# Designing a minibinder against TsaE

The target is the tRNA threonylcarbamoyladenosine biosynthesis protein TsaE from Actinomycetota.

Target sequence: MAGGGSFRTECAEETFGLGLALAELLRPGDVVLLVGELGAGKTCFVQGIARGMGVGEHVTSPTFTLMREYCGRLPLYHLDAYRLQDASDLYAIGVDEYLDGEGVLLVEWGDRVRDFFPPGYLEVRFDFAGGDEERCLHFLPRGGKWEDRLPGMPFEGERHVSR

Starting binder: PMREELARMARELREAARAGSFKAAFDVYKRFTRMIEEIEDGSEFYDSLLEIERRVKHKIVKRITKRMRKILVRYGKVRR

The predicted pose of the binder on its target:
């Protein structure tokens, strides 16, 4: 029963709620890559994470500013890789220096920069699930520490075992 | 095979550092991250990274080198 899972959400509030649930598992230095098309729910999920971490301010996509920092129970770095050429651009921004600290890094469009990260991160893939607001979120561990950690996430909706 | 690949990466990284080539250094970094879990003993490679890090002048190449050294330690690949 280790490994990832999939969760179906019927609306933005449920997607937000999965973010809230994941926030309980986040530890210093964690990286979460968010992969999905425009409008698939990535920022909504981040807003849920930020709320669960106690961030008091409104969280918006940092597409044009590339990265924003928030203060919660841990520093929270919200990066949007949409405009980046490839993973090497993260060194130019200095992301490697944030990874040595106690914060959490959330990367929208994370597939564009996957090569920057060694194993030990979580990938969350967002798919449309038929209805306008319906989504399927696939939690994909990329390294063993997340395989052991994910079973502790509060259940919300129907869970499917990864293939 | 693994020892030879690590030695090749060290040579390539030294050349990248001497040339100030960020692209070449990052190419080594990518290969390294893909194989990190398969490394059994990275102690010799760690020593090479320390030497390169101390000599390199290019800021980003130095940071790449340092990052690889830290990853080796984090993943338990250095005997101490």
């Amino acid at each position: 029963m280790a490994g990832g899972g999939s969760f179906r959400t019927e609306c933005a509030e449920e997607t937000f709620g999965l973010g809230l649930a994941l926030a309980e598992l986040l530890r210093p230095g964690d990286v979460v890559l968010l992969v999905g098309e425009l409008g698939a729910g990535k920022t909504c999920f981040v807003q849920g994470i930020a709320r669960g971490m106690g961030v008091g301010e409104h969280v918006t996509s940092p597409t044009f500013t590339l990265m924003r920092e928030y203060c919660g129970r841990l520093p929270l770095y919200h990066l949007d890789a949409y405009r980046l050429q490839d993973a090497s651009d993260l060194y130019a921004i200095g992301v490697d220096e944030y990874l040595d600290g106690e914060g959490v890094l959330l990367v929208e469009w994370g597939d564009r920069v996957r090569d920057f990260f060694p194993p030990g991160y979580l990938e969350v893939r967002f798919d449309f699930a038929g209805g306008d607001e319906e989504r399927c979120l696939h939690f994909l561990p990329r390294g063993g520490k997340w395989e052991d950690r994910l079973p502790g996430m509060p259940f919300e909706g129907e869970r499917h075992v990864s293939r | 095979p693994m020892r030879e690949e690590l030695a090749r990466m060290a040579r390539e990284l030294r050349e990248a550092a001497r040339a100030g080539s960020f692209k070449a250094a990052f190419d080594v970094y990518k290969r390294f991250t893909r194989m990190i879990e398969e490394i059994e003993d990275g102690s010799e490679f760690y020593d090479s990274l320390l030497e390169i890090e101390r000599r390199v002048k290019h800021k980003i190449v130095k940071r790449i080198t340092k990052r690889m050294r830290k990853i080796l330690v984090r993943y338990g690949k250095v005997r101490r």

All structures and binding effects here are computed predictions that only experiments could confirm.

## Helix 2 and its neighbors on helix 4

The first variant combines Y29M and I60W. The binder's Y29 rests against target Y91 and F116 and hydrogen-bonds to the F116 backbone, while I60 only grazes target Y91 and A92. The pair ranks worse than the starting design, which remains the incumbent. No reliable binding pose emerges. Methionine cannot replace the tyrosine's hydrogen bond and tryptophan may crowd the interface, so either could be responsible.

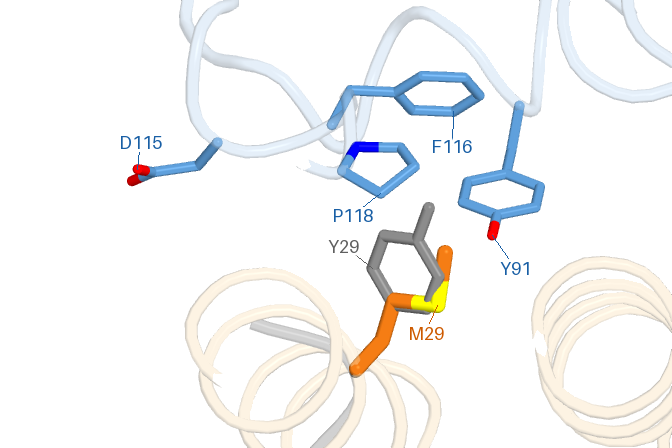
Y29M near target Y91, D115, F116 and P118, with the old side chain gray, the new one orange and target residues blue. Dashes in these pictures mark polar contacts in a single prediction; the text goes by what most predictions agree on, which may be fewer bonds.

Next, T33F replaces a small helix 2 residue that touches target P118. This is a poorer predicted binder, again without a dependable pose. Perhaps the ring lacks room among the current neighboring side chains.

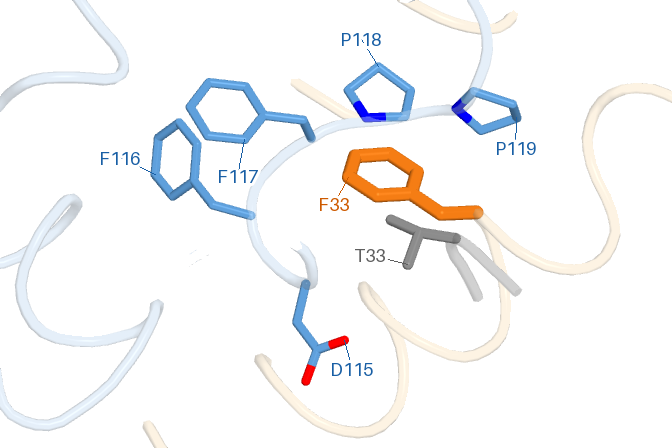
T33F beside target residues D115 through P119.

I36Y and I64V change isoleucines that contact target P119 and Y91, respectively. Together they rank worse. The binder's placement is uncertain, so contacts cannot tell us whether the added bulk at 36 or the lost methyl at 64 matters more.

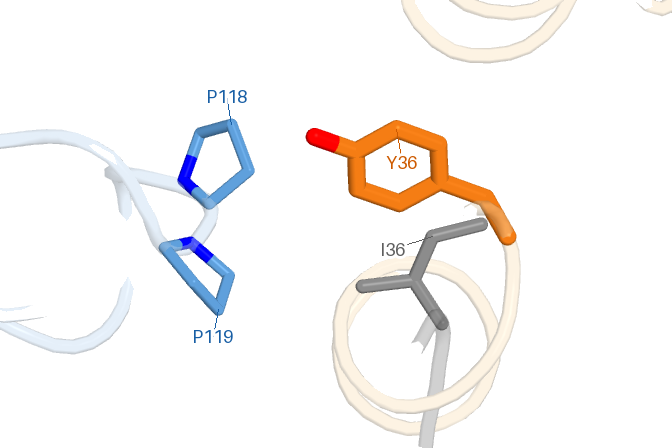
I36Y with target P118 and P119.

## Position 67 and the target's proline loop

On helix 4, R67F replaces an arginine that lies against target L99 and forms a salt bridge with D100. The variant ranks better and becomes the incumbent. F67 contacts target D96, L99 and F116. Covering the leucine and phenylalanine with a nonpolar ring apparently outweighs losing both the D100 salt bridge and another between binder R34 and target D115.

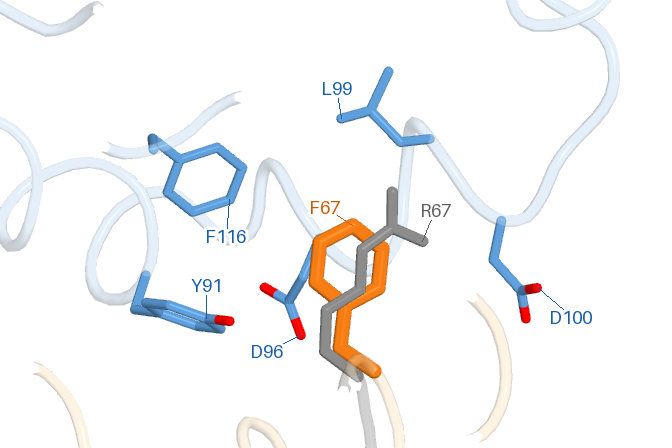
R67F among target Y91, D96, L99, D100 and F116.

E37S and I71V follow. In the incumbent, E37 touches target P119 and hydrogen-bonds to the G144 backbone, while I71 just reaches P118. The result is a poorer predicted binder. V71 settles against P118, but S37 hardly reaches P119 and lacks the hydrogen bond, and F67 loses target F116. Serine may be too short, though the substitutions are not separated.

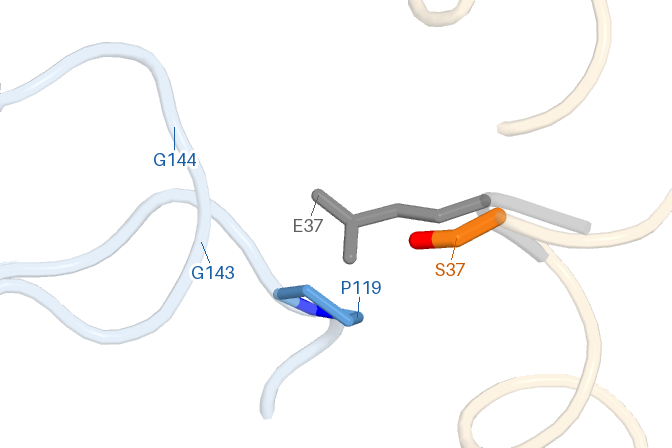
E37S near target P119, G143 and G144.

T33F is now tried alongside F67, again replacing the threonine on target P118. It ranks far worse than the incumbent and yields no trustworthy pose. Changing position 67 has evidently not helped accommodate this ring.

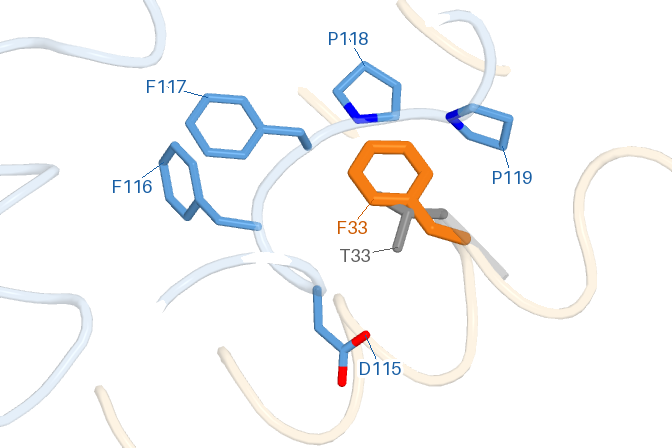
T33F and the target stretch from D115 to P119.

I36L and E37K alter both helix 2 residues touching target P119, including the glutamate bonded to G144. This variant is a far poorer predicted binder. L36 only brushes P118 and P119, K37 finds no stable partner, and binder Y29 loses target Y91. The changed shape and reversed charge may together loosen helix 2.

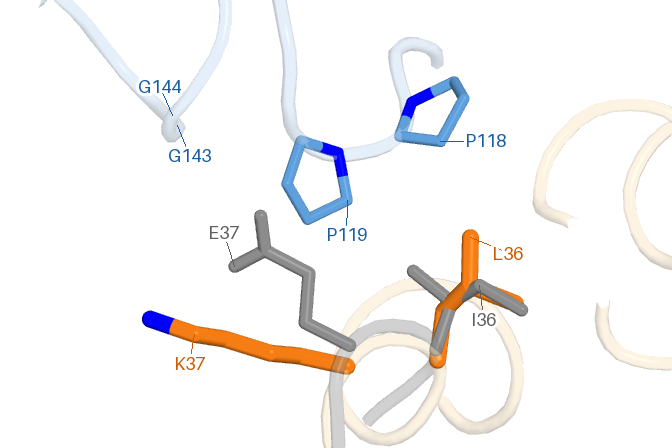
I36L and E37K facing target P118, P119, G143 and G144.

## Around target S88, D100 and P119

F22I removes a helix 2 ring that sits against target S88 and Y91. The ranking is essentially unchanged, so the incumbent stays. I22 keeps only a faint contact with S88, and Y29 loses target Y91. However, binder F26 gains target D115 and F116, and F67 gains Y91, which may compensate.

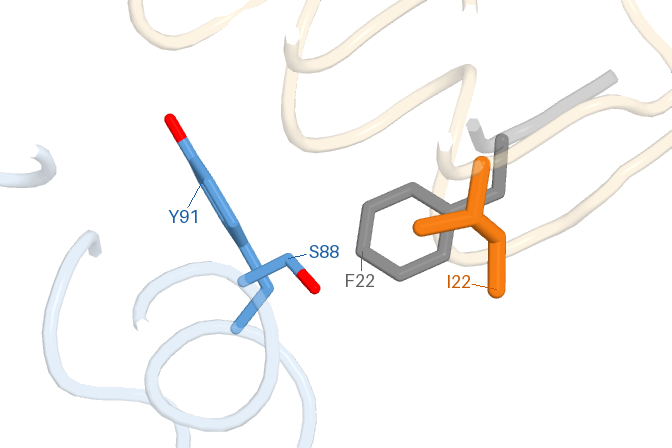
F22I beside target S88 and Y91.

F67R comes paired with Y75H. F67 covers target D96, L99 and F116, while Y75 lies on P118 and P119 and hydrogen-bonds to the P119 backbone. The pair ranks worse. The salt bridges from binder R67 to D100 and R34 to D115 return, and H75 keeps the hydrogen bond but covers only P118. This fits the earlier preference for F67, although histidine may contribute.

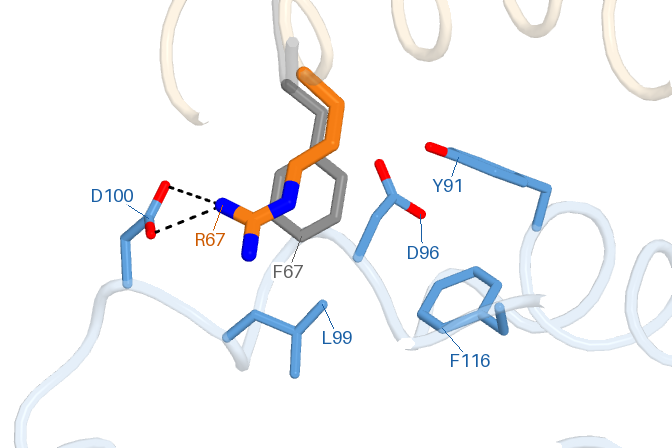
F67R with target Y91, D96, L99, D100 and F116.

## The middle of helix 2

T33V swaps a hydroxyl for a methyl in the residue touching target P118. It ranks about level with the incumbent and is not kept. Valine makes the same contact, suggesting that the hydroxyl contributes little.

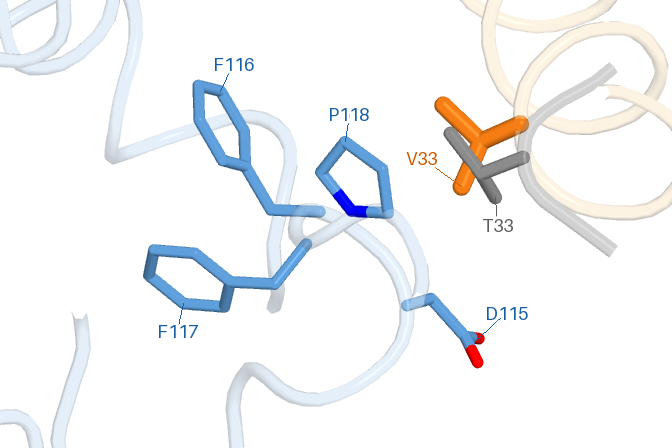
T33V near target D115, F116, F117 and P118.

Y29K replaces the tyrosine that contacts target Y91 and F116 and bonds to the F116 backbone. A far poorer predicted binder results, with no credible pose. Lysine can donate hydrogen bonds, but its charge may be costly to bury between aromatic rings.

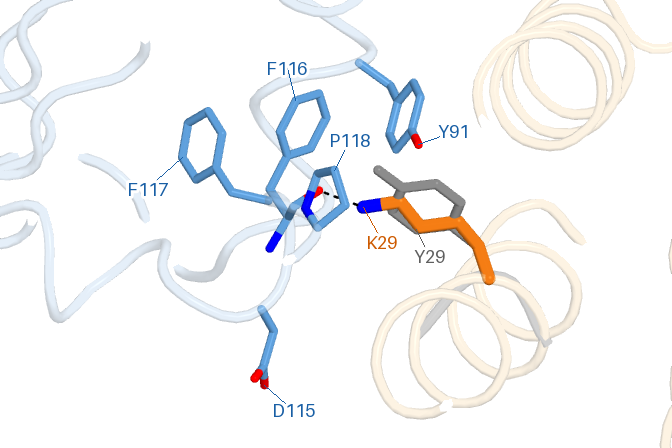
Y29K amid target Y91 and D115 through P118.

Y29Q and T33F together replace that tyrosine and the threonine on target P118, one helical turn away. This variant ranks far better and takes over as the incumbent. Q29 retains the hydrogen bond to the F116 backbone and adds one to target Y91, while F33 spreads across F116, F117 and P118. Elsewhere, binder F26 gains contact with F116, R63 leans on Y91, and R74 bonds to the L99 backbone.

Since T33F ranks worse whenever Y29 is present, the likely explanation is that slimmer, uncharged glutamine makes room for the ring while preserving the backbone bond. Y29Q is never tested alone, so its own contribution is unknown.

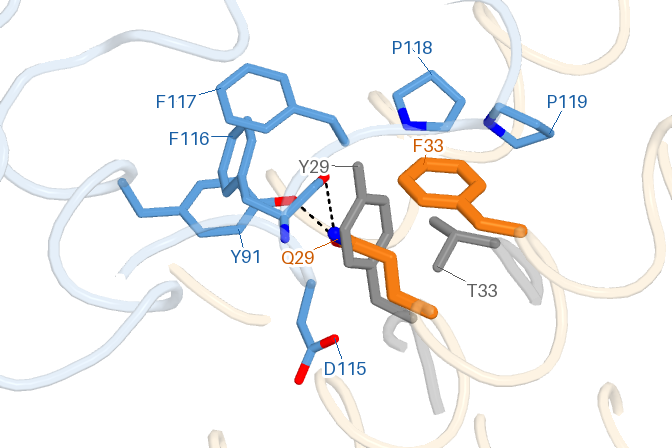
Y29Q and T33F against target Y91 and D115 through P119.

## Helix 4 and position 22

R63N and R74Y remove two arginines. R63 lies against target Y91, bonds to its backbone and forms a salt bridge with D96, while R74 bonds to the L99 backbone. The variant ranks worse. N63 keeps only the Y91 contact, Y74 hydrogen-bonds to target K145 instead, and binder K70 loses its salt bridge with D100. F33 gains P119, but that seems insufficient to offset removing positive charge from beside an acidic target helix.

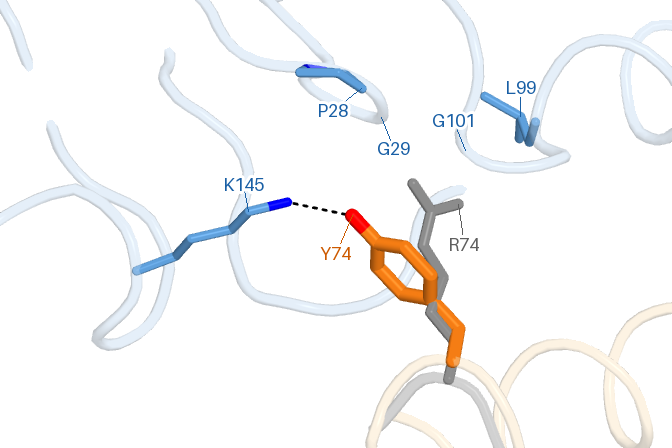
R74Y near target P28, G29, L99, G101 and K145.

F22I returns, this time with Y75F. F22 contacts target S88 and Y91, and Y75 touches P118 and bonds to the P119 backbone. The combination is a better predicted binder and becomes the incumbent. I22 only skims S88, while F75 gives up the hydrogen bond and lies on both prolines, whose rings suit an aromatic partner. The earlier neutral result for F22I points toward Y75F, but that was a different background, so the credit remains uncertain.

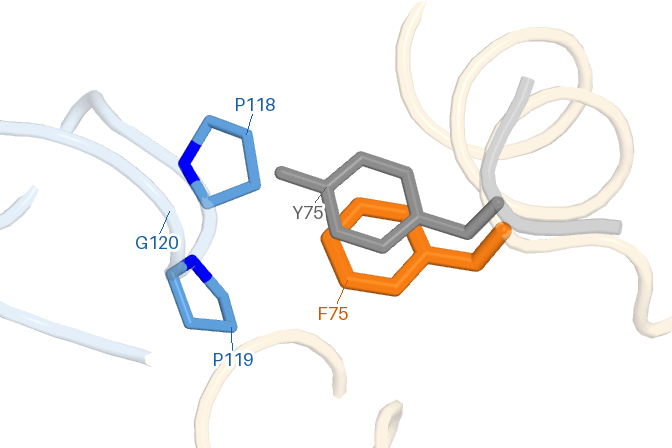
Y75F beside target P118, P119 and G120.

## Around target P118

F33L and I71L change the ring spanning target F116 to P118 and the isoleucine on P118. The ranking holds about steady, and the incumbent is retained. L33 keeps F117 and P118 but loses F116, while L71 still touches P118. A sizable aliphatic side chain seems adequate at 33, at least in this pairing.

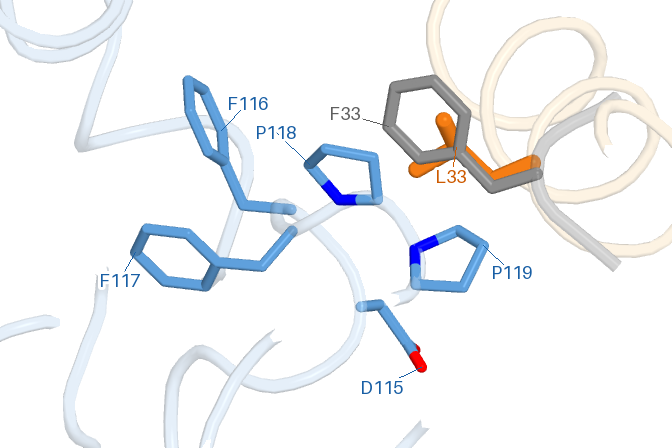
F33L alongside target D115 through P119.

F33V and F67R remove both of those positions' rings, F33 from target F116 to P118 and F67 from Y91, D96, L99 and F116. This ranks worse. V33 reaches only P118, and R67 contacts Y91 and F116, bonding to the latter's backbone. Binder R34 regains its salt bridge with D115, but K70 no longer lies against D100 and R74 loses its bond to L99. Reduced nonpolar coverage is a plausible cause.

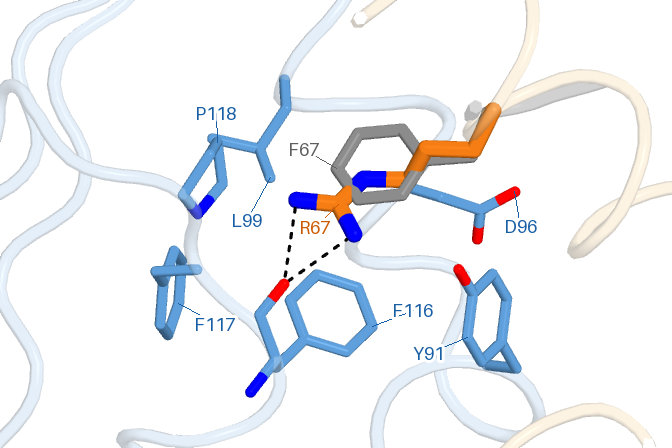
F67R among target Y91, D96, L99 and F116 through P118.

F33K and E37V replace the ring on target F116 to P118 and the glutamate touching P119. The variant is a poorer predicted binder. K33 touches F117 and bonds to the R114 and F117 backbones, V37 keeps P119, and binder R74 loses its bond to L99. The new hydrogen bonds probably do not repay the lost ring contacts, though E37V may share responsibility.

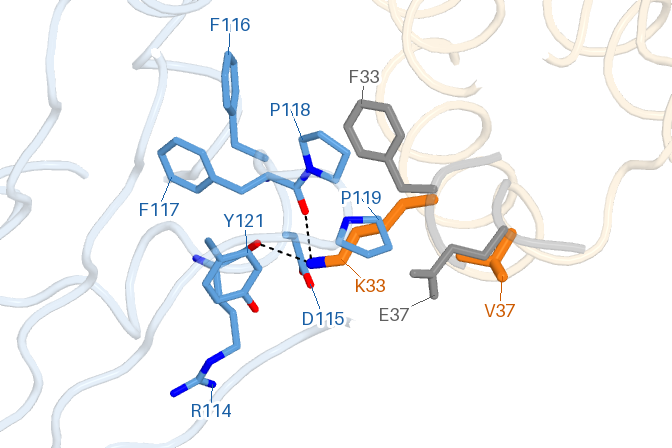
F33K and E37V near target R114 through P119 and Y121.

## The whole interface

The best design carries F22I, Y29Q, T33F, R67F and Y75F. It ranks far better than the start, and its interface is predicted with confidence.

Final binder: PMREELARMARELREAARAGSIKAAFDVQKRFFRMIEEIEDGSEFYDSLLEIERRVKHKIVKRITKFMRKILVRFGKVRR

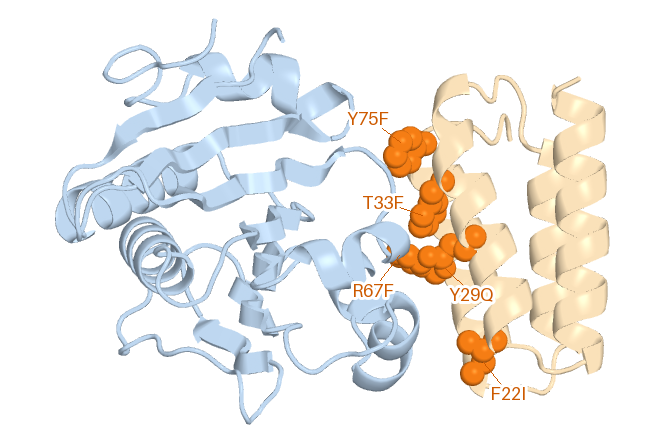
The final complex, with the target pale blue, the binder pale orange and the substituted side chains as orange spheres.

The predictions favor nonpolar coverage of target Y91, L99 and the F116 to P119 stretch. Binder F26, F33, F67 and F75 supply most of it, supported by isoleucines at 36, 60, 64 and 71. Position 33 appears to accept leucine as well, and 22 needs no ring. Position 29 is best served by glutamine, a neutral hydrogen-bonding side chain, when 33 is phenylalanine. Along the acidic target D96, E97 and D100, the favored design keeps binder R63, K70 and R74, and it retains E37 beside P119.

The predictions argue against F33 next to Y29, lysine at 29 and arginine at 67. With less certainty, because they come in pairs, they also disfavor lysine at 33, replacing I36 or E37, and removing the arginines at 63 and 74.